# Nanobody recognition of a Desulfallaceae phage protein

Target, a phage protein from Desulfallaceae: MAVVTLDRERNFQVTGETIERINDKYGSLEIAVQELKKLNIHAFITVVWALLAEDDPDLTFEGVARLLYARPDIMKQVDEAIVQAFSETNIVEE

Starting nanobody, numbered sequentially along its chain: QVQLQESGGGLVQPGGSLRLSCAASGTIFILLYMGWYRQAPGKERELVASIYLFAGTDYAESVEGRFTISRDNVKNTLYLQMNSLKPEDTAMYYCRDYLTNSWGQGTQVTVSS

Predicted structure:
Amino acid sequence: MAVVTLDRERNFQVTGETIERINDKYGSLEIAVQELKKLNIHAFITVVWALLAEDDPDLTFEGVARLLYARPDIMKQVDEAIVQAFSETNIVEE
Amino acid sequence: QVQLQESGGGLVQPGGSLRLSCAASGTIFILLYMGWYRQAPGKERELVASIYLFAGTDYAESVEGRFTISRDNVKNTLYLQMNSLKPEDTAMYYCRDYLTNSWGQGTQVTVSS
């Protein structure tokens, strides 16, 4: 679990809902990661939104976009939290 | 498991250029958050450059303006373009994957007249 302070402390974590949200938008985690590598902002917002599913199930894609726009200074911590959240799961191993 | 293989090191004169490569494999998350480090004899390993997911790139002050980190997601390769090389850049250079905390075995860069 990784924490980033946006409007409040937000917990980034991979859950079943995280995977479901990513699959619904992109078909698979692999496809979403390939879009992240292309610096696709929609993919970035989707992944953050999915990682916040347990933290706030009612937060929308647009809500996440607004939180990120409000804090451009925090982008390194957001990138680190994404990587940390996935590193704490078996998903990164093959 | 992640595997990292550096290449592109060598002997070069001051003012010269080299491009280091780090071939990466083993997970779909490779190249998302990576860095280059270097270690000169008798010194601690130090960060040279990092490339983030969306936050761009960061450089050690000593190399800023001379070195450029980049990645090629088609080739699964991380690069370090080193221009205007100085003798103090002489070191073993390592790539690192932050997600798995994995390191390559390194490639030697020697800057000497």

All structures and outcomes described here are computed predictions, unverified by experiment.

1. Judged against the starting nanobody, the Phe54→Ser, Asp58→Trp mutant has a far looser predicted hold. In CDR2, Phe54 lies against target Leu39, Asn40, Ile41 and Phe44, while Asp58 forms a salt bridge with target Lys76. The changes remove both a large nonpolar surface and a complementary charge, and the mutant finds no reliable pose.

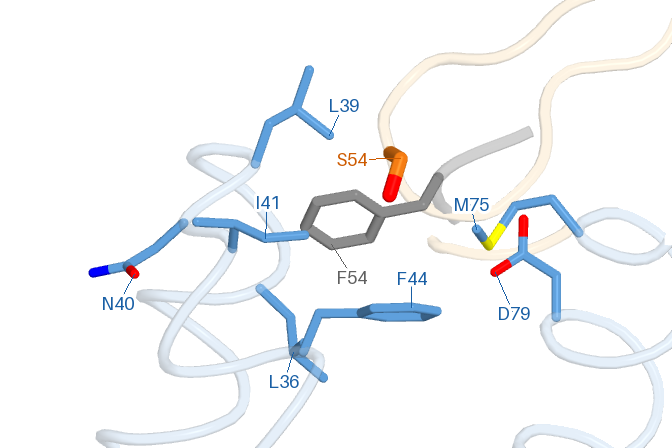
Phe54→Ser near target Leu39, Ile41 and Phe44, overlaid on the earlier pose, with the old side chain gray, the new one orange and target residues blue. Throughout, dashed lines are the polar contacts of just the one model drawn; the discussion ignores those that don't recur across predictions.

2. If we introduce Tyr33→Phe and Leu99→Phe, we see much looser predicted binding. Tyr33 in CDR1 hydrogen-bonds to target Glu80, and Leu99 in CDR3 rests on target Val83, Ser87 and Val92. Either the missing hydroxyl or the added bulk could explain why no convincing complex emerges.

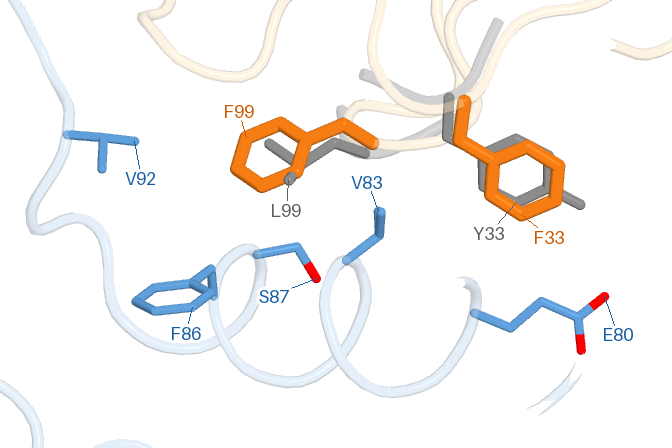
Tyr33→Phe and Leu99→Phe with target Glu80, Val83, Phe86 and Val92.

3. The takeaway for Phe29→Ser with Ala55→Ser is that predicted binding deteriorates. Phe29 in CDR1 covers target Leu29, Val33, Phe86, Ile91 and Val92, whereas serine only grazes target Lys37. In CDR2, Ser55 adds a hydrogen bond to target Asp79, but the pose shifts and CDR1 loses its backbone bonds to that lysine. Uncovering the hydrophobic patch probably outweighs the polar gain.

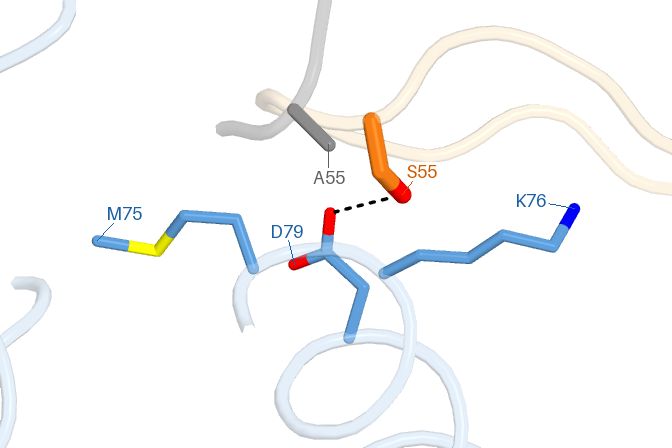
Ala55→Ser with target Met75, Lys76 and Asp79.

4. For this binder, Tyr33→Trp helps predicted binding. Tyrosine contacts target Glu80 and Val83; tryptophan keeps Val83, reaches Ile82 and moves the hydrogen bond to Asp79. The indole, a broad nonpolar face with a donor at its edge, appears to suit this mixed surface, although binder Leu32 and Leu53 lose some packing. This mutant becomes the parent sequence.

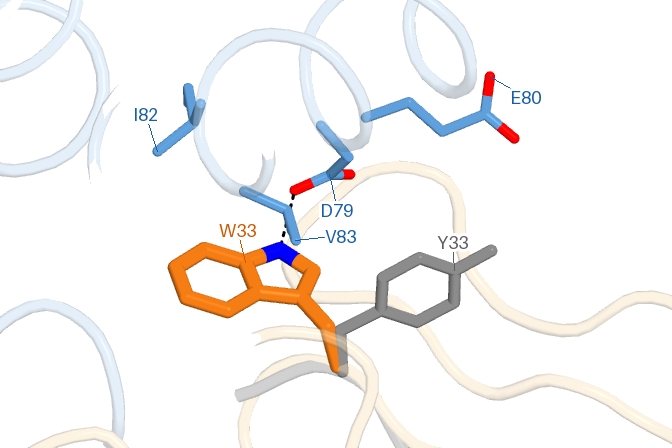
Tyr33→Trp with target Asp79, Glu80, Ile82 and Val83.

5. Consider Leu32→Lys with Phe54→Asn. The pair is predicted to hurt binding severely, leaving no dependable pose. Leu32 in CDR1 leans on target Lys37, so a lysine here may be repelled. Asparagine, meanwhile, is a poor substitute for a ring that sits against target Ile41 and Phe44.

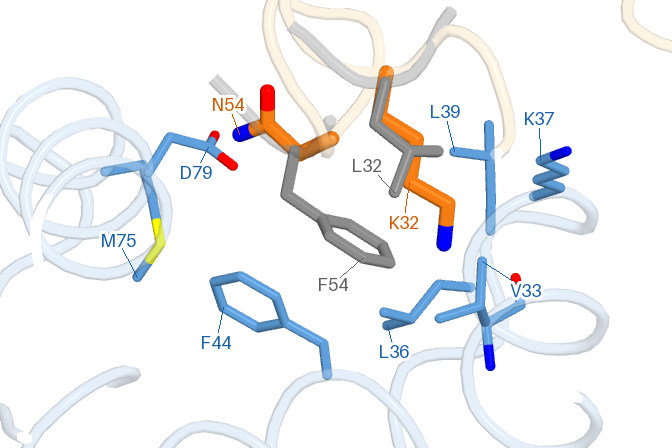
Leu32→Lys and Phe54→Asn overlaid on the earlier pose, near target Lys37, Leu39 and Phe44.

6. Tyr52→Leu with Leu99→Val is a predicted improvement on the parent sequence. In CDR2, Leu52 keeps the tyrosine's contact with target Asp79 but not with Lys76. Val99 stays on target Val83, Phe86 and Val92 and lets go of Ser87. Smaller side chains may seat more easily, though the contacts alone do not explain the gain. Both changes are carried forward.

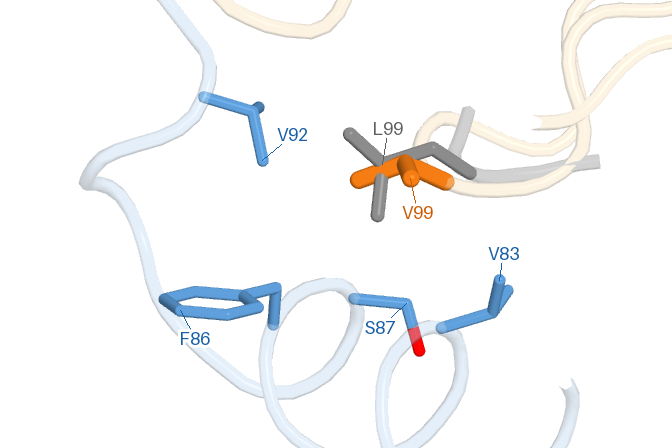
Leu99→Val with target Val83, Phe86, Ser87 and Val92.

7. Against the parent sequence, the Leu52→Ile, Phe54→Met mutant has a looser predicted hold. Isoleucine only brushes target Asp79, on which leucine rests. Methionine retains target Phe44 and picks up Asp79, but gives up Ile41 and Met75. Both replacements are hydrophobic, which suggests that shape also matters.

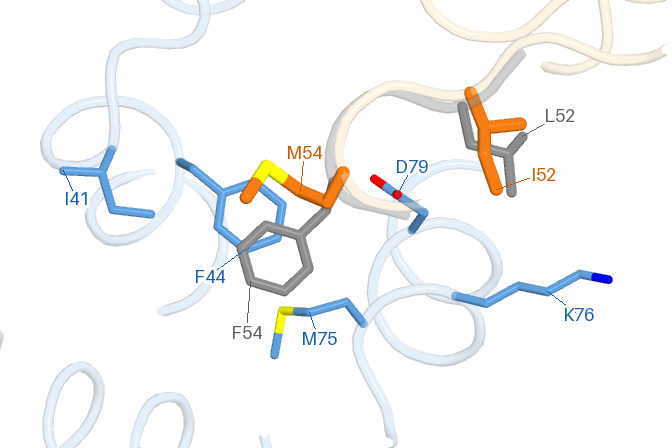
Leu52→Ile and Phe54→Met with target Ile41, Phe44, Met75 and Asp79.

8. Introducing Leu52→Asp and Leu53→Phe gives far looser predicted binding, with no well-defined complex. The first change puts a carboxylate beside target Asp79, inviting repulsion. The second places a rigid ring where CDR2 meets target Leu36 and may crowd it.

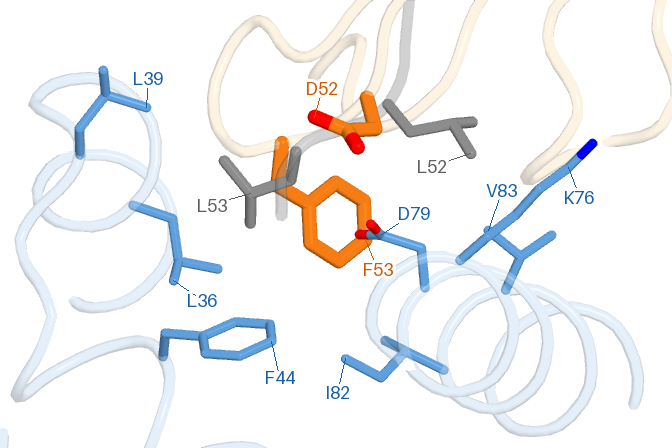
Leu52→Asp and Leu53→Phe overlaid on the earlier pose, near target Leu36 and Asp79.

9. With Ile30→Tyr and Val99→Ser, predicted binding deteriorates sharply. Position 30 in CDR1 merely skims target Lys37 before and after. Ser99, however, makes only faint contact with target Val83, Phe86 and Val92, and binder Trp33 loses its packing against target Asp79. The loss of nonpolar contact at position 99 is the likelier cause.

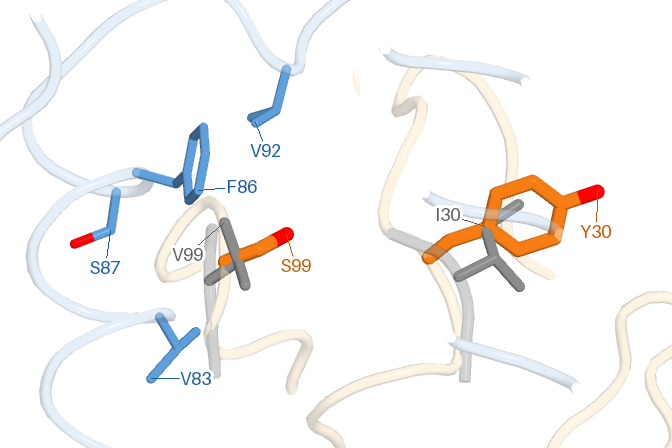
Ile30→Tyr and Val99→Ser, with target Val83, Phe86, Ser87 and Val92.

10. For this binder, Phe54→Leu with Ala55→Ile greatly hinders predicted binding, and no credible pose remains. Leucine offers less surface to target Ile41, Phe44 and Met75. Ala55 sits against target Met75 and Lys76, where a branched side chain could disturb the loop's backbone hydrogen bonds to target Asp79.

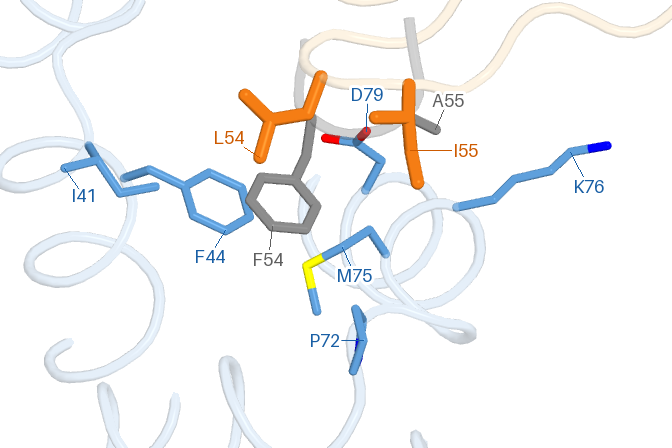
Phe54→Leu and Ala55→Ile with target Phe44, Met75, Lys76 and Asp79.

11. Take Val99→Trp. It is predicted to hurt binding badly, and the model cannot place the mutant with assurance. Valine nestles against target Val83, Phe86 and Val92. Since this change stands alone, it offers good evidence that the site lacks room for an indole.

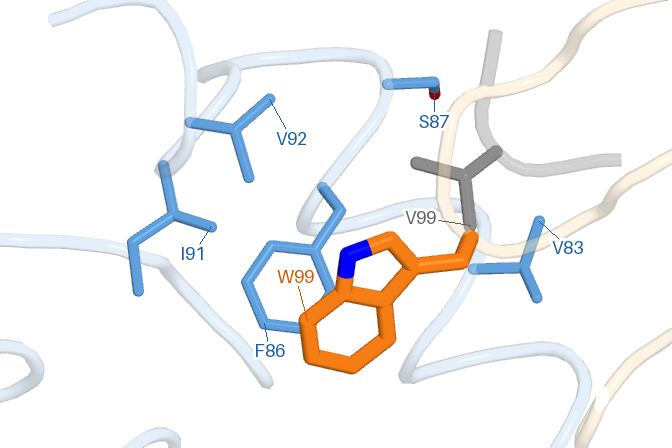
Val99→Trp with target Val83, Phe86 and Val92.

12. Ile30→Ser is a predicted improvement on the parent sequence. Isoleucine scarcely meets target Lys37, whereas serine hydrogen-bonds to it, and the binder's framework Asn73 gains a bond to that lysine's backbone. A small polar group seems more useful here than an underused hydrophobic one. Ser30 is retained.

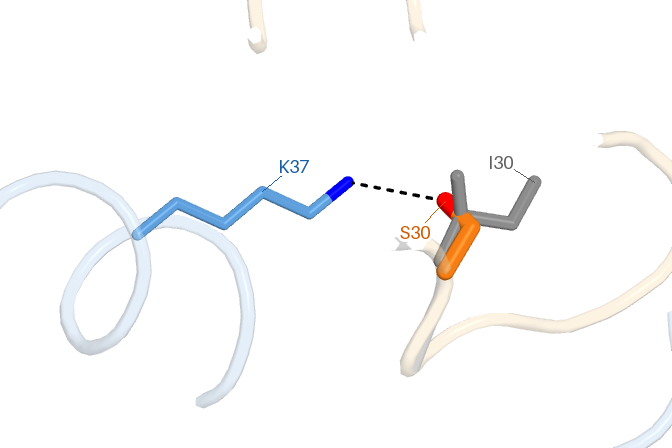
Ile30→Ser with target Lys37.

13. Compared with the parent sequence, the Ile28→Trp, Val99→Asn mutant has a far looser predicted hold and no trustworthy pose. Ile28 in CDR1 contacts target Leu29, Glu30 and Val92, and pairs its backbone with that of Val92. Tryptophan may disrupt this fit, while asparagine brings a polar amide to the hydrophobic site around target Phe86.

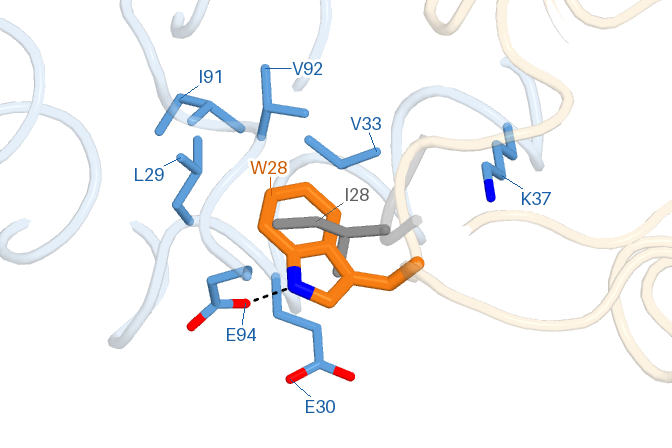
Ile28→Trp with target Leu29, Glu30, Val92 and Glu94.

14. If we introduce the reversion Trp33→Tyr, predicted binding stays about level. Tyrosine now matches tryptophan, hydrogen-bonding to target Asp79 and lying against Ile82 and Val83. The earlier advantage of tryptophan therefore seems to depend on the surrounding sequence. The parent sequence keeps Trp33.

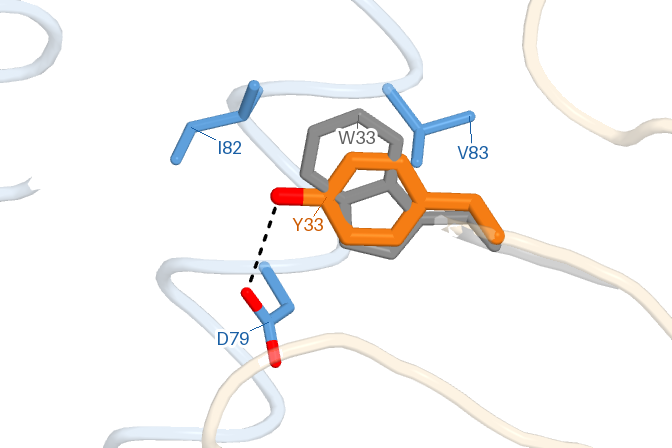
Trp33→Tyr with target Asp79, Ile82 and Val83.

15. For Gly26→Arg with Ala55→Gly, predicted binding holds roughly steady. CDR1 loses its hydrogen bonds to the backbone of target Val92 and Glu94, and arginine finds no lasting partner. Gly55 leaves target Lys76 but keeps its backbone bond to Asp79. New packing by binder Ile28, Phe54 and Thr100 may compensate. Neither change is kept.

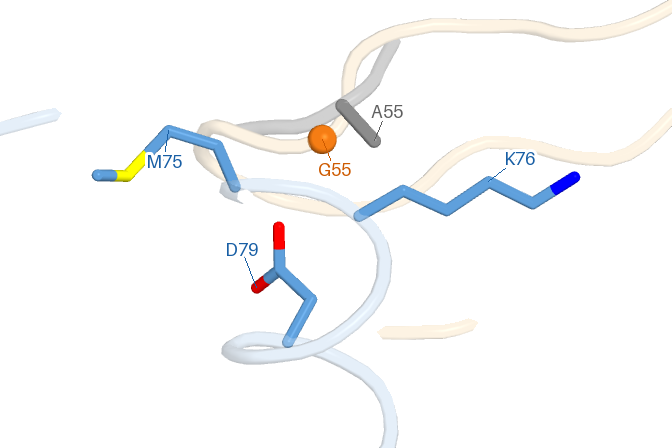
Ala55→Gly with target Met75, Lys76 and Asp79.

16. For this binder, Ile28→Gln with Leu32→Ile strongly hinders predicted binding. Glutamine keeps target Glu30 but loses Leu29 and Val92. Although Ile32 adds target Val33 to its contacts, the pose shifts, binder Phe29 leaves target Phe86, and the bonds to the backbone of target Val92 and Glu94 disappear. Ile28 plausibly helps hold CDR1 in place.

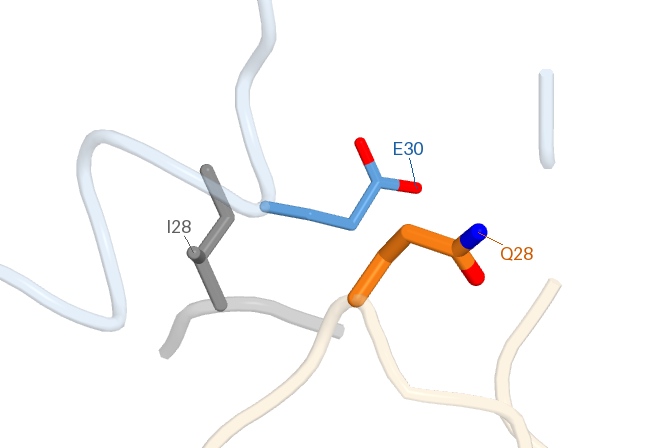
Ile28→Gln near target Glu30, with the old binder overlaid on the new pose.

17. Consider Ala55→Ser with Asp58→Ser. Together they are predicted to help binding. Ser55 preserves the backbone bond to target Asp79, adds a side-chain bond to it and contacts target Met75 as well as Lys76. Ser58 forfeits the salt bridge to that lysine and makes no stable contact. The hydroxyl at position 55 may supply the gain, but neither change is tested alone. Both are kept.

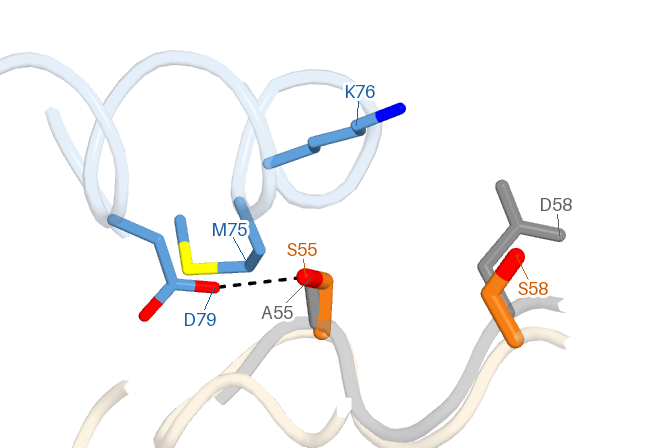
Ala55→Ser and Asp58→Ser with target Met75, Lys76 and Asp79.

The best design carries Ile30→Ser, Tyr33→Trp, Tyr52→Leu, Ala55→Ser, Asp58→Ser and Leu99→Val. It has a confidently modelled interface and is predicted to bind far better than the starting nanobody.

Final sequence: QVQLQESGGGLVQPGGSLRLSCAASGTIFSLLWMGWYRQAPGKERELVASILLFSGTSYAESVEGRFTISRDNVKNTLYLQMNSLKPEDTAMYYCRDYVTNSWGQGTQVTVSS

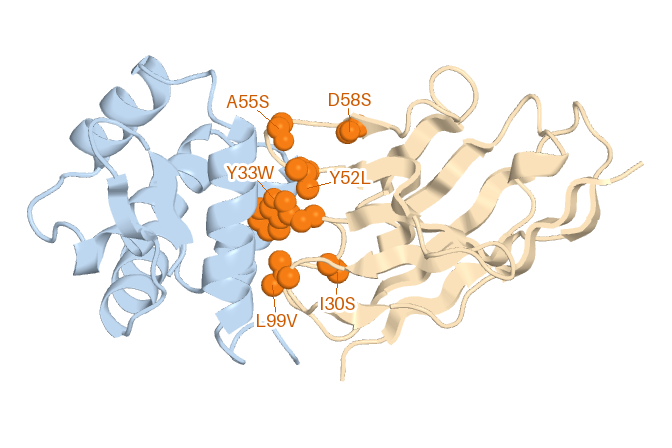
The final complex, with the target pale blue, the binder pale orange and side chains that differ from the start shown as orange spheres.

The predictions favor a binder that covers the target's hydrophobic patches with closely sized side chains. Binder Ile28 and Phe29 lie over target Val33 and Val92, and a compact aliphatic residue at position 99 meets target Val83 and Phe86. In CDR2, Leu53 meets target Leu36 and Leu39, while Phe54 meets target Phe44 and Met75. Every mutant lacking Phe54 fares worse, though each also carries another change.

Target Asp79 is the polar center of the modelled site. It accepts hydrogen bonds from the CDR2 backbone, from Ser55 and from tryptophan or tyrosine at binder position 33, with Leu52 resting alongside. Serine is favored at binder position 30, although its bond to target Lys37 does not persist in the final model. The Asp58 salt bridge appears dispensable, at least alongside Ser55.

The clearest thing to avoid is tryptophan at binder position 99. Paired changes also argue, less firmly, against polar residues at 28, 29, 54 and 99, extra bulk at 28, 53 and 55, and like charges facing target Lys37 or Asp79.